The target is ribosomal RNA small subunit methyltransferase NEP1, from Pentapetalae.

Target sequence: MSQIAHVALKAILDSPLNKYGLIGAIYVKIADGALFEVKPHVRIPRTLPRFSGLMLELLQKSRIRTNDTNETLMSVIQEPVTRHLPANSRIIGISRNSRKLVDMLDYVNAAREDVHLVFVVGISTSKEINQQQLDDTISVTDLPVDATASIDLICGACEERWKCF

Starting minibinder sequence: PLPEYEREFLALLNAEDDSDDEDYRRRRKIRRGQRIAARFRGDPEARRAFRRFLALLSNLDDDDDDLIVDIYIYSPREWRRRRRRRFGR

Predicted complex (target, then binder):
Amino acid sequence: MSQIAHVALKAILDSPLNKYGLIGAIYVKIADGALFEVKPHVRIPRTLPRFSGLMLELLQKSRIRTNDTNETLMSVIQEPVTRHLPANSRIIGISRNSRKLVDMLDYVNAAREDVHLVFVVGISTSKEINQQQLDDTISVTDLPVDATASIDLICGACEERWKCF
Amino acid sequence: PLPEYEREFLALLNAEDDSDDEDYRRRRKIRRGQRIAARFRGDPEARRAFRRFLALLSNLDDDDDDLIVDIYIYSPREWRRRRRRRFGR
Repeated sequence: MSQIAHVALKAILDSPLNKYGLIGAIYVKIADGALFEVKPHVRIPRTLPRFSGLMLELLQKSRIRTNDTNETLMSVIQEPVTRHLPANSRIIGISRNSRKLVDMLDYVNAAREDVHLVFVVGISTSKEINQQQLDDTISVTDLPVDATASIDLICGACEERWKCF
Repeated sequence: PLPEYEREFLALLNAEDDSDDEDYRRRRKIRRGQRIAARFRGDPEARRAFRRFLALLSNLDDDDDDLIVDIYIYSPREWRRRRRRRFGR
């Protein structure tokens, strides 16, 4: 579990989308486990052993703070994620079993200028999606791909739409 | 003769990269593949070729149902409001 979370967080945090400041937050839910908020400006360890240690500290202390300013960079938060989102958010589930296959660049190009986008990505069955109120459920491919490929597609499409390069 | 997009996806799959970071190399190939696909957006065969390209790059070692990641992305209006960069820092 730690390895997949580490790869996913690096893909998001290192993205041009994040470097241009378009990511407002990242939320990570481990099944039967905690929900974490991750600030987009956090610097996480580059190696899996050190990242695993960071995650252990997060679970033990419920938050990770900077040493100098005491700013909270990661924290265990209360479910559901929607209580932490702005009211004008569009919440979009990414599913392997969706009947709605879309081209992600086309999808993002249709997005409204005044609506926040929240992409819910997982290597998952439809069951965990039932716990969130989704505005749409889409599929990005009709072939097997891992969750980090989906993350890269989403971030890449947003980067193209909003010219983060 | 192969379509241009097919040649480009094949070249990208075989491209060498100086980086030892496998995840970084893969992310770059996906970004570049998306740009190729965008140039041929009106062609369903090019879209299908891109999806095959993605599948070839994917590591399907573990189907872990236990992880969900939510990516909250500011609306463009909110982003501009927050980032007044270059204009009035």

Every structure and outcome described here is a prediction, and none rests on a binding measurement.

Round 1 makes the binder replacements A38E, L60N and S75V. Ala38 grazes target Leu105, Leu60 lies against target Pro144, Val145 and Asp146, and Ser75 contacts target Asp114 through His116. The variant is predicted to bind more weakly, so the starting design remains the baseline. The pose shifts: Val75 pairs with the backbone of target Leu117, Glu38 meets target Leu105, and Asn60 loses its contacts. Removing a hydrophobic side chain at 60 may contribute, though the shift obscures individual effects.

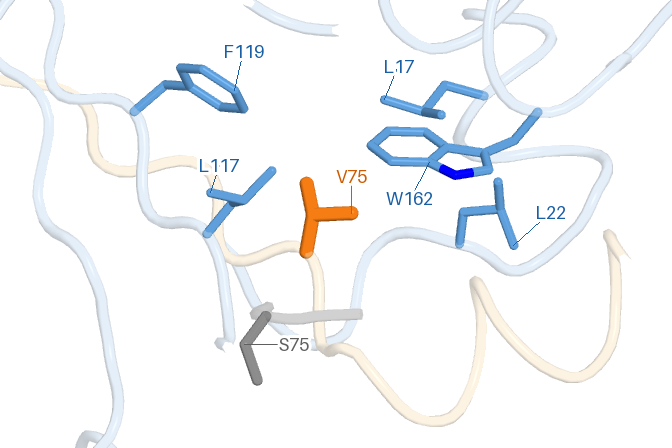
S75V near target Leu117 and Phe119, with the old binder laid onto the new pose (old side chain gray, new one orange, target residues blue). Dashes in these pictures mark polar contacts in a single prediction; the discussion ignores those that don't recur across predictions.

Round 2 tries V69I, Y72M and R85N. Val69 and Tyr72 belong to the binder's strand, with backbone hydrogen bonds to target Val121 and to target Gly24 and Ala25, respectively. Arg85 has no lasting target partner. The set is predicted to be tolerated, and the baseline stays. Ile69 adds contact with target Ile123, while Met72 keeps all the tyrosine's partners, suggesting that the aromatic ring is dispensable.

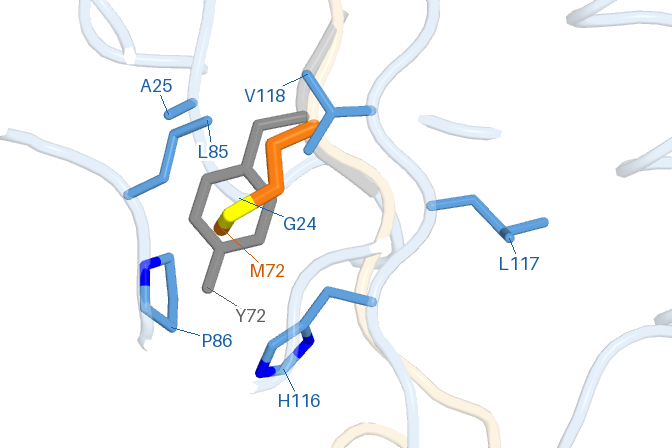
Y72M among target Gly24, Ala25, Pro86, His116 and Val118.

Round 3 combines R31E, L67F and E78Q. Arg31, in helix 2, forms salt bridges with target Asp152 and Glu159. Leu67 nestles among target Ile4, Ala5, Val28 and Ile30, and Glu78 touches target His116. This is a far poorer predicted binder and is dropped. Its placement is too uncertain for contacts to be read. Glutamate facing acidic residues could cause repulsion, and phenylalanine could crowd the leucine's site.

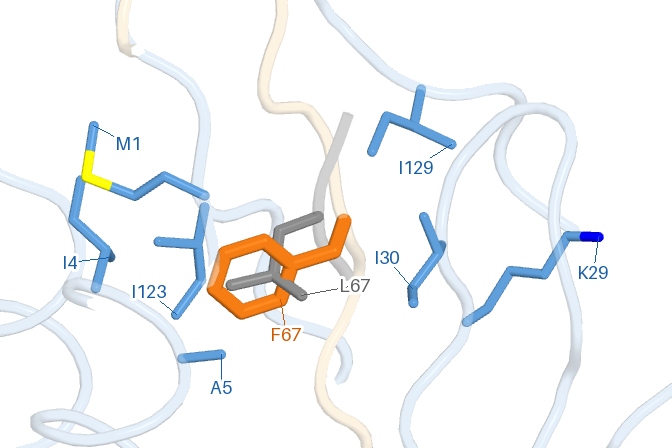
L67F with target Ile4, Ala5, Ile30 and Ile123.

Round 4 brings L54F, Y72V and W79V. Leu54 touches target Leu153, Tyr72 covers a patch including target Pro86, His116 and Val118, and Trp79 rests on target Leu22 while hydrogen bonding to the target's Tyr20 backbone. Predicted binding is about the same, leaving the baseline in place. Phe54 reaches target Thr141, Val145 and Ala149, Val72 keeps the strand pairing, and Val79 loses the hydrogen bond but meets target Trp162. Gains and losses may cancel.

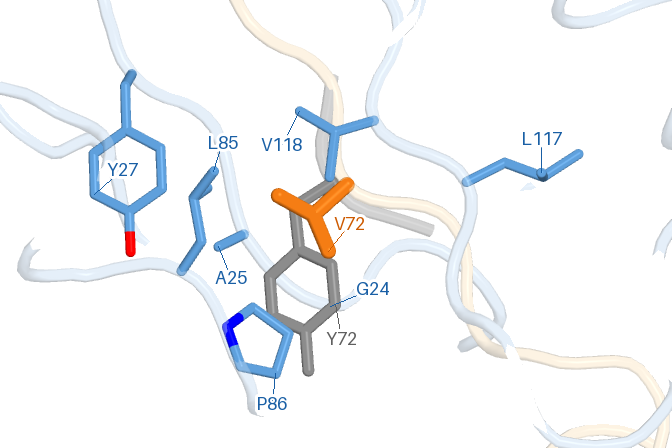
Y72V beside target Ala25, Tyr27, Pro86 and Val118.

Round 5 joins R51F and D66P with Y72V. Arg51, in helix 3, touches target Thr141 and forms a salt bridge with target Asp142. Asp66 pairs with the backbone of target Ala31, and Tyr72 sits as before. The modelled interface improves, and all three replacements enter the baseline. Phe51 gives up the salt bridge but reaches target Leu101, Val140 and Leu143. Pro66 retains its backbone bond and adds target Thr125, while Val72 meets target Tyr27. Covering nonpolar surface and stiffening the approach to the strand are plausible benefits, although no replacement is tested alone.

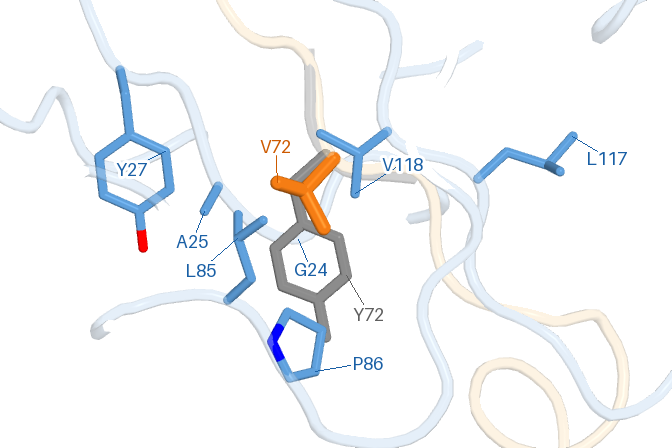
Y72V with target Gly24, Ala25, Tyr27, Pro86 and Val118.

In round 6 the replacements are R47I and Y74Q. Arg47 now leans on target Leu101, and Tyr74, just past the strand, lies over target Leu22, Ile23 and Gly24. The pair underperforms in silico and is set aside. Ile47 only brushes target Asp103. Gln74 gains a hydrogen bond to the backbone of target Gly21 but leaves target Ile23, so the new bond may not repay the lost packing.

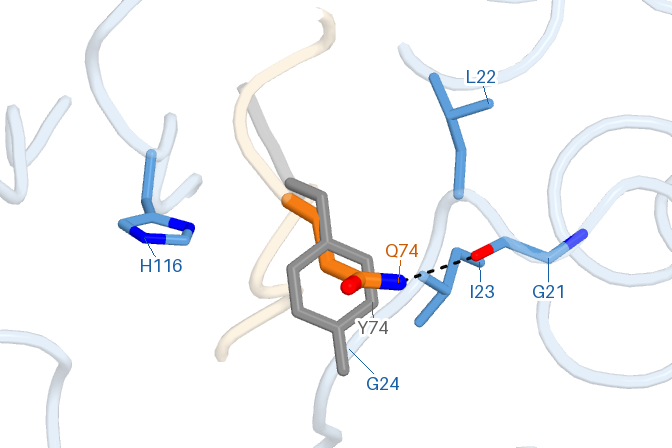
Y74Q alongside target Gly21, Leu22, Ile23 and Gly24.

Round 7 tests R31F, Q34F and R41N. Arg31 pairs with target Asp152 and Glu159, Gln34 hydrogen bonds to the backbone of target Leu153, and Arg41, in the following loop, forms a salt bridge with target Asp106. The combination is predicted to be damaging and is not kept. None of the new residues holds a target contact. Aromatic bulk appears a poor substitute for matched charges and hydrogen bonds here.

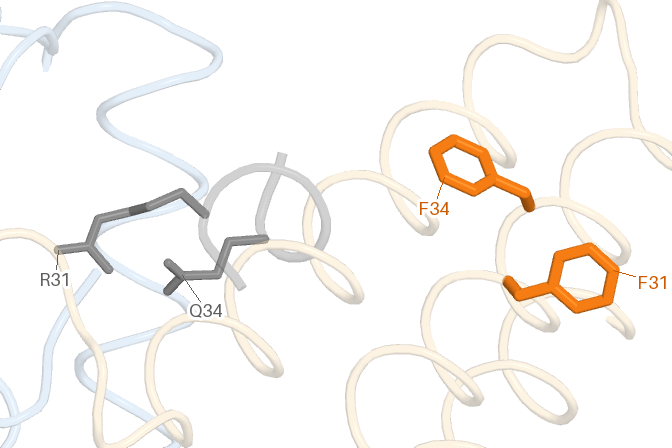
R31F and Q34F, with the old binder laid onto the new pose and no target residues drawn.

Round 8 makes R35E and E78A. Arg35 forms a salt bridge from helix 2 to target Glu160, while Glu78, in helix 4, touches target His116. The modelled interface deteriorates, so the baseline stands. Glu35 has no stable partner, and Ala78 scarcely reaches the histidine. The charge reversal probably turns attraction into repulsion, although the shorter side chain at 78 may also matter.

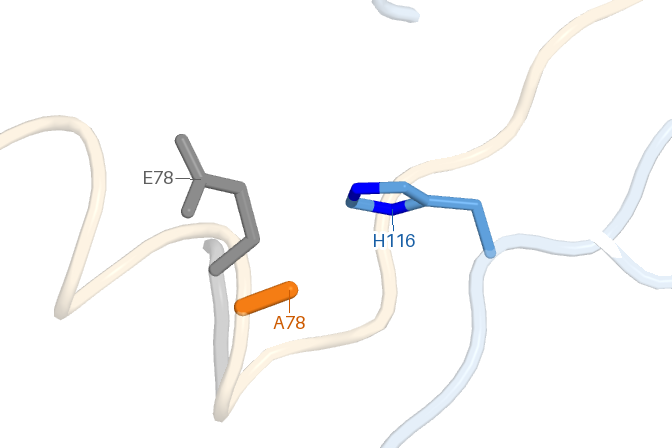
E78A next to target His116.

Round 9 introduces A55S and I68F. Ala55 touches target Leu143, and Ile68 pairs with the backbone of target Lys29 while contacting target Ile129. The variant performs much like the baseline in silico and is not adopted. Ser55 adds a hydrogen bond to the target's Pro144 backbone, and Phe68 adds target Gly122. Some contacts fade elsewhere, which may offset these additions.

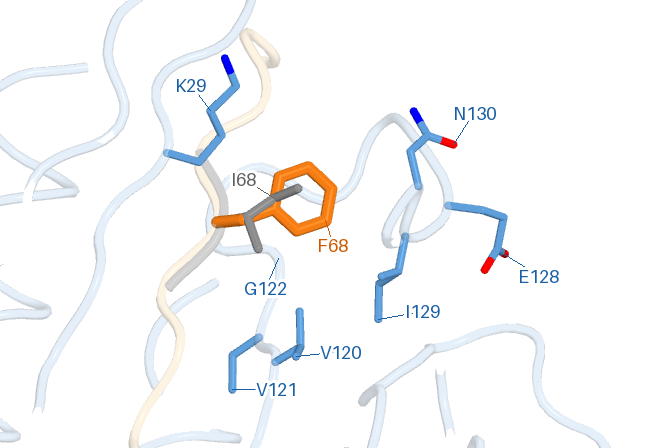
I68F near target Lys29, Gly122 and Ile129.

Round 10 consists of L54I, L60Q and E78K. Leu54 contacts target Leu153, Leu60 now only skims target Pro144, and Glu78 lies against target His116. The result is a poorer predicted binder, and it is discarded. Ile54 adds target Val145, but Gln60 disengages and Lys78 hardly meets the histidine. As in rounds 1 and 8, a polar amide at 60 or a loosened contact at 78 accompanies a setback, so either could be responsible.

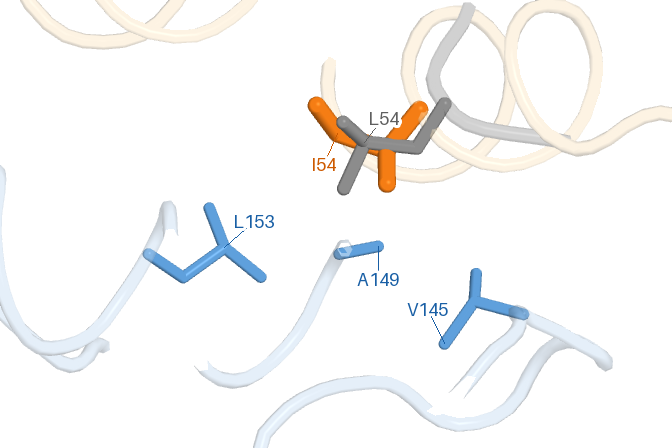
L54I facing target Val145, Ala149 and Leu153.

Round 11 alters the loop before the strand with D64Q, D65E and P66A. Asp64 touches target Met1 and Ile4, Asp65 makes only glancing contacts, and Pro66 lies against target Ala31 and Thr125. These replacements are predicted to be tolerated but are not carried forward. Gln64 loses its contacts, Glu65 hydrogen bonds to the target's Met1 backbone, and Ala66 preserves the backbone bond to target Ala31. Proline therefore seems inessential in this setting.

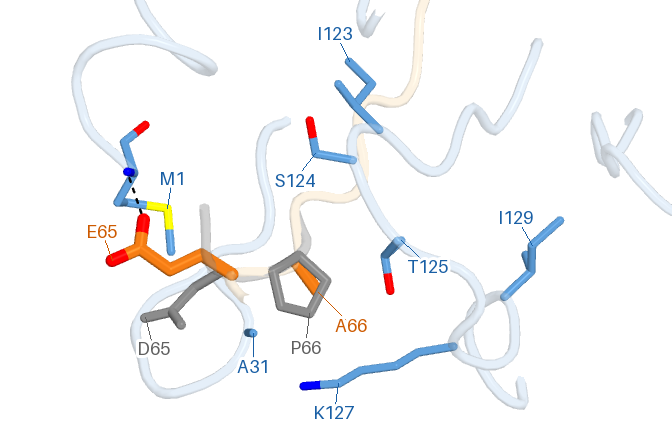
P66A and D65E with target Met1, Ala31, Thr125 and Lys127.

Round 12 places D62R and D65E in the same loop. Asp62 hydrogen bonds to target Ser124, and Asp65 brushes target Met1, Ala31, Ile123 and Ser124. The variant is predicted to bind more tightly and becomes the baseline. Arg62 lies against target Gln3, while Glu65 remains marginal. The contacts do not readily explain the gain, though arginine might ease repulsion within this very acidic binder loop.

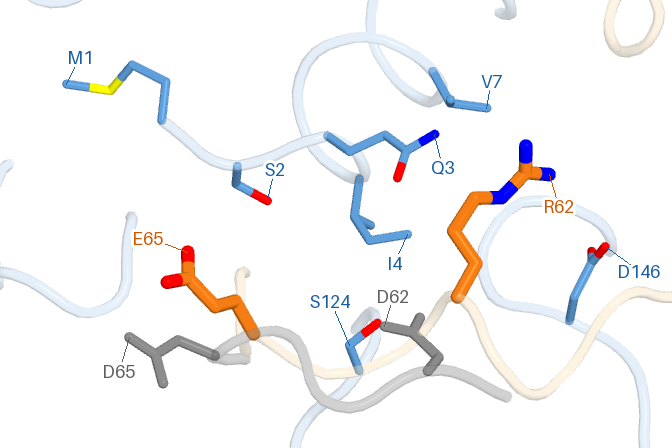
D62R and D65E near target Ser2, Gln3 and Ser124.

Round 13 applies R26A, R27Y and Q34E to helix 2. Arg26 forms salt bridges with target Asp146 and Asp152, Arg27 forms one with target Asp14, and Gln34 bonds to the target's Leu153 backbone. The modelled interface deteriorates sharply, and the baseline is retained. The pose shifts, all three positions disengage, and even the binder's unchanged Arg31 loses target Asp152. Removing positive charges while adding a negative one probably spoils the match to this acidic surface.

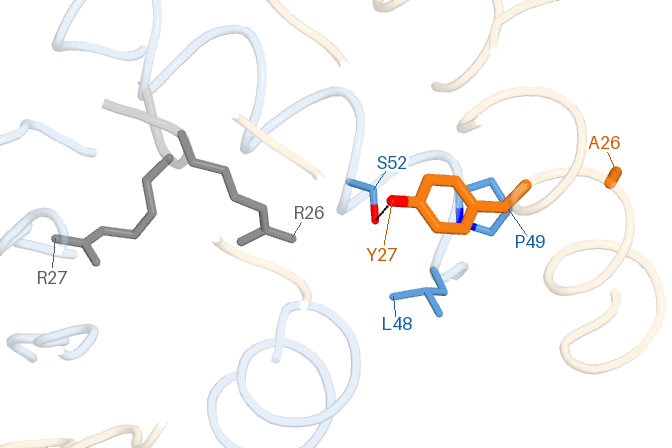
R27Y and R26A with target Leu48, Pro49 and Ser52, the old binder laid onto the new pose.

Round 14 examines S58N, L60Y and V72S. Ser58 hydrogen bonds to the backbone of target Asp146, Leu60 spans target Pro144 through Asp146, and Val72 contacts target Ala25, Tyr27, Pro86 and Val118. Predicted binding is far weaker, and the variant is dropped. Asn58 keeps the serine's contacts, but Tyr60 retains only target Asp146. Ser72 keeps its backbone bonds, yet its packing shrinks to target Ala25. Since tyrosine, methionine and valine are all accommodated at 72, losing nonpolar bulk there is a likely contributor.

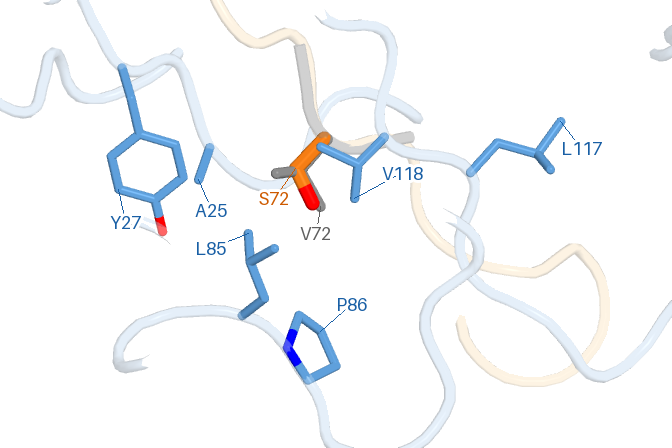
V72S among target Ala25, Tyr27, Pro86 and Val118.

Round 15 makes S58T, D63L and D70V. Ser58 and Asp63 hydrogen bond to the backbones of target Asp146 and Ala147, respectively. Asp70 sits against target Tyr27, Val81 and Val120 and bonds to target Gln132. This design outperforms the baseline in silico and replaces it. Thr58 now bonds to the target's Pro144 backbone. Leu63 covers target Pro144 through Asp146, and its backbone bonds to target Arg96. Val70 loses the glutamine bond but keeps its other partners. Valine suits both a strand and these nonpolar neighbours, and leucine adds packing, so the gain may be shared.

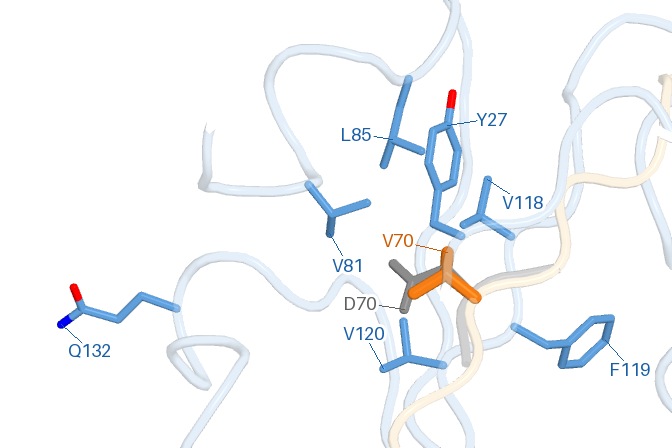
D70V with target Tyr27, Val81, Val120 and Gln132.

Round 16 pairs R47Q with I68V. Arg47 touches target Leu101, and Ile68 lies against target Lys29 and Glu128. Predicted binding is essentially unchanged, and so the baseline stays. Gln47 has no persistent contact, and Val68 keeps only its backbone bond to target Lys29. Both side chains seem to contribute little, which also casts suspicion on Y74Q in round 6 without isolating it.

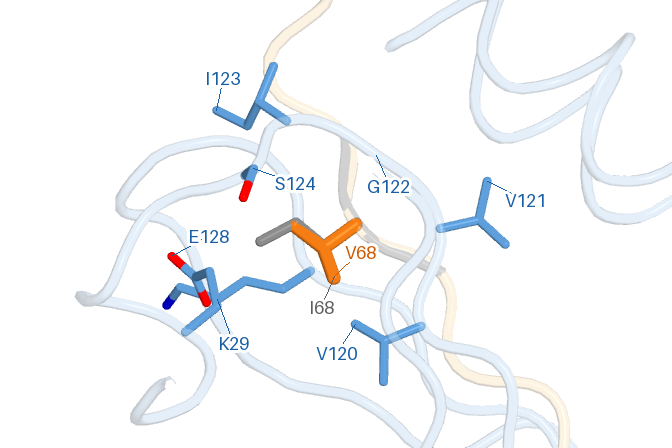
I68V beside target Lys29, Gly122 and Glu128.

The best design is that of round 15, a far better predicted binder than the start, with a confidently modelled interface. It carries R51F, S58T, D62R, D63L, D65E, D66P, D70V and Y72V.

Final sequence: PLPEYEREFLALLNAEDDSDDEDYRRRRKIRRGQRIAARFRGDPEARRAFFRFLALLTNLDRLDEPLIVVIVIYSPREWRRRRRRRFGR

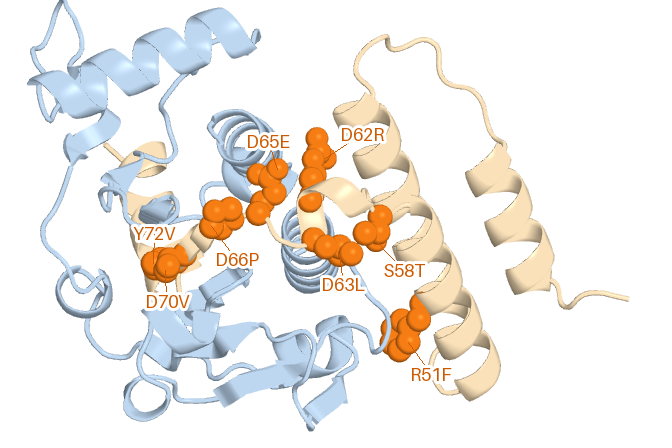
The whole final complex, with the target pale blue, the binder pale orange and side chains that differ from the start as orange spheres.

The predictions favor a binder strand at positions 67 to 73 that pairs with the target's backbone and presents nonpolar side chains, including valine at 70 and 72. Ile71 and Ile73 fill hydrophobic sites, though neither is varied, and the binder's Tyr74, Glu78 and Trp79 extend the contact beyond the strand. Helix 2 calls for different chemistry: arginines at 26, 27, 31 and 35 face the acidic surface around target Asp146, Asp152, Glu159 and Glu160, supported by the binder's Gln34 and Arg41. Between these regions, the favored designs place phenylalanine at 51 near target Leu101 and leucine at 63 over target Pro144 to Asp146, and they retain Leu60.

Binder positions 64 to 66 and 68 appear more permissive. Because the replacements come in groups, the warnings are inferences, but the predictions argue against acidic or aromatic substitutes on the contact face of helix 2, polar substitutes for Leu60, and a small polar side chain at 72.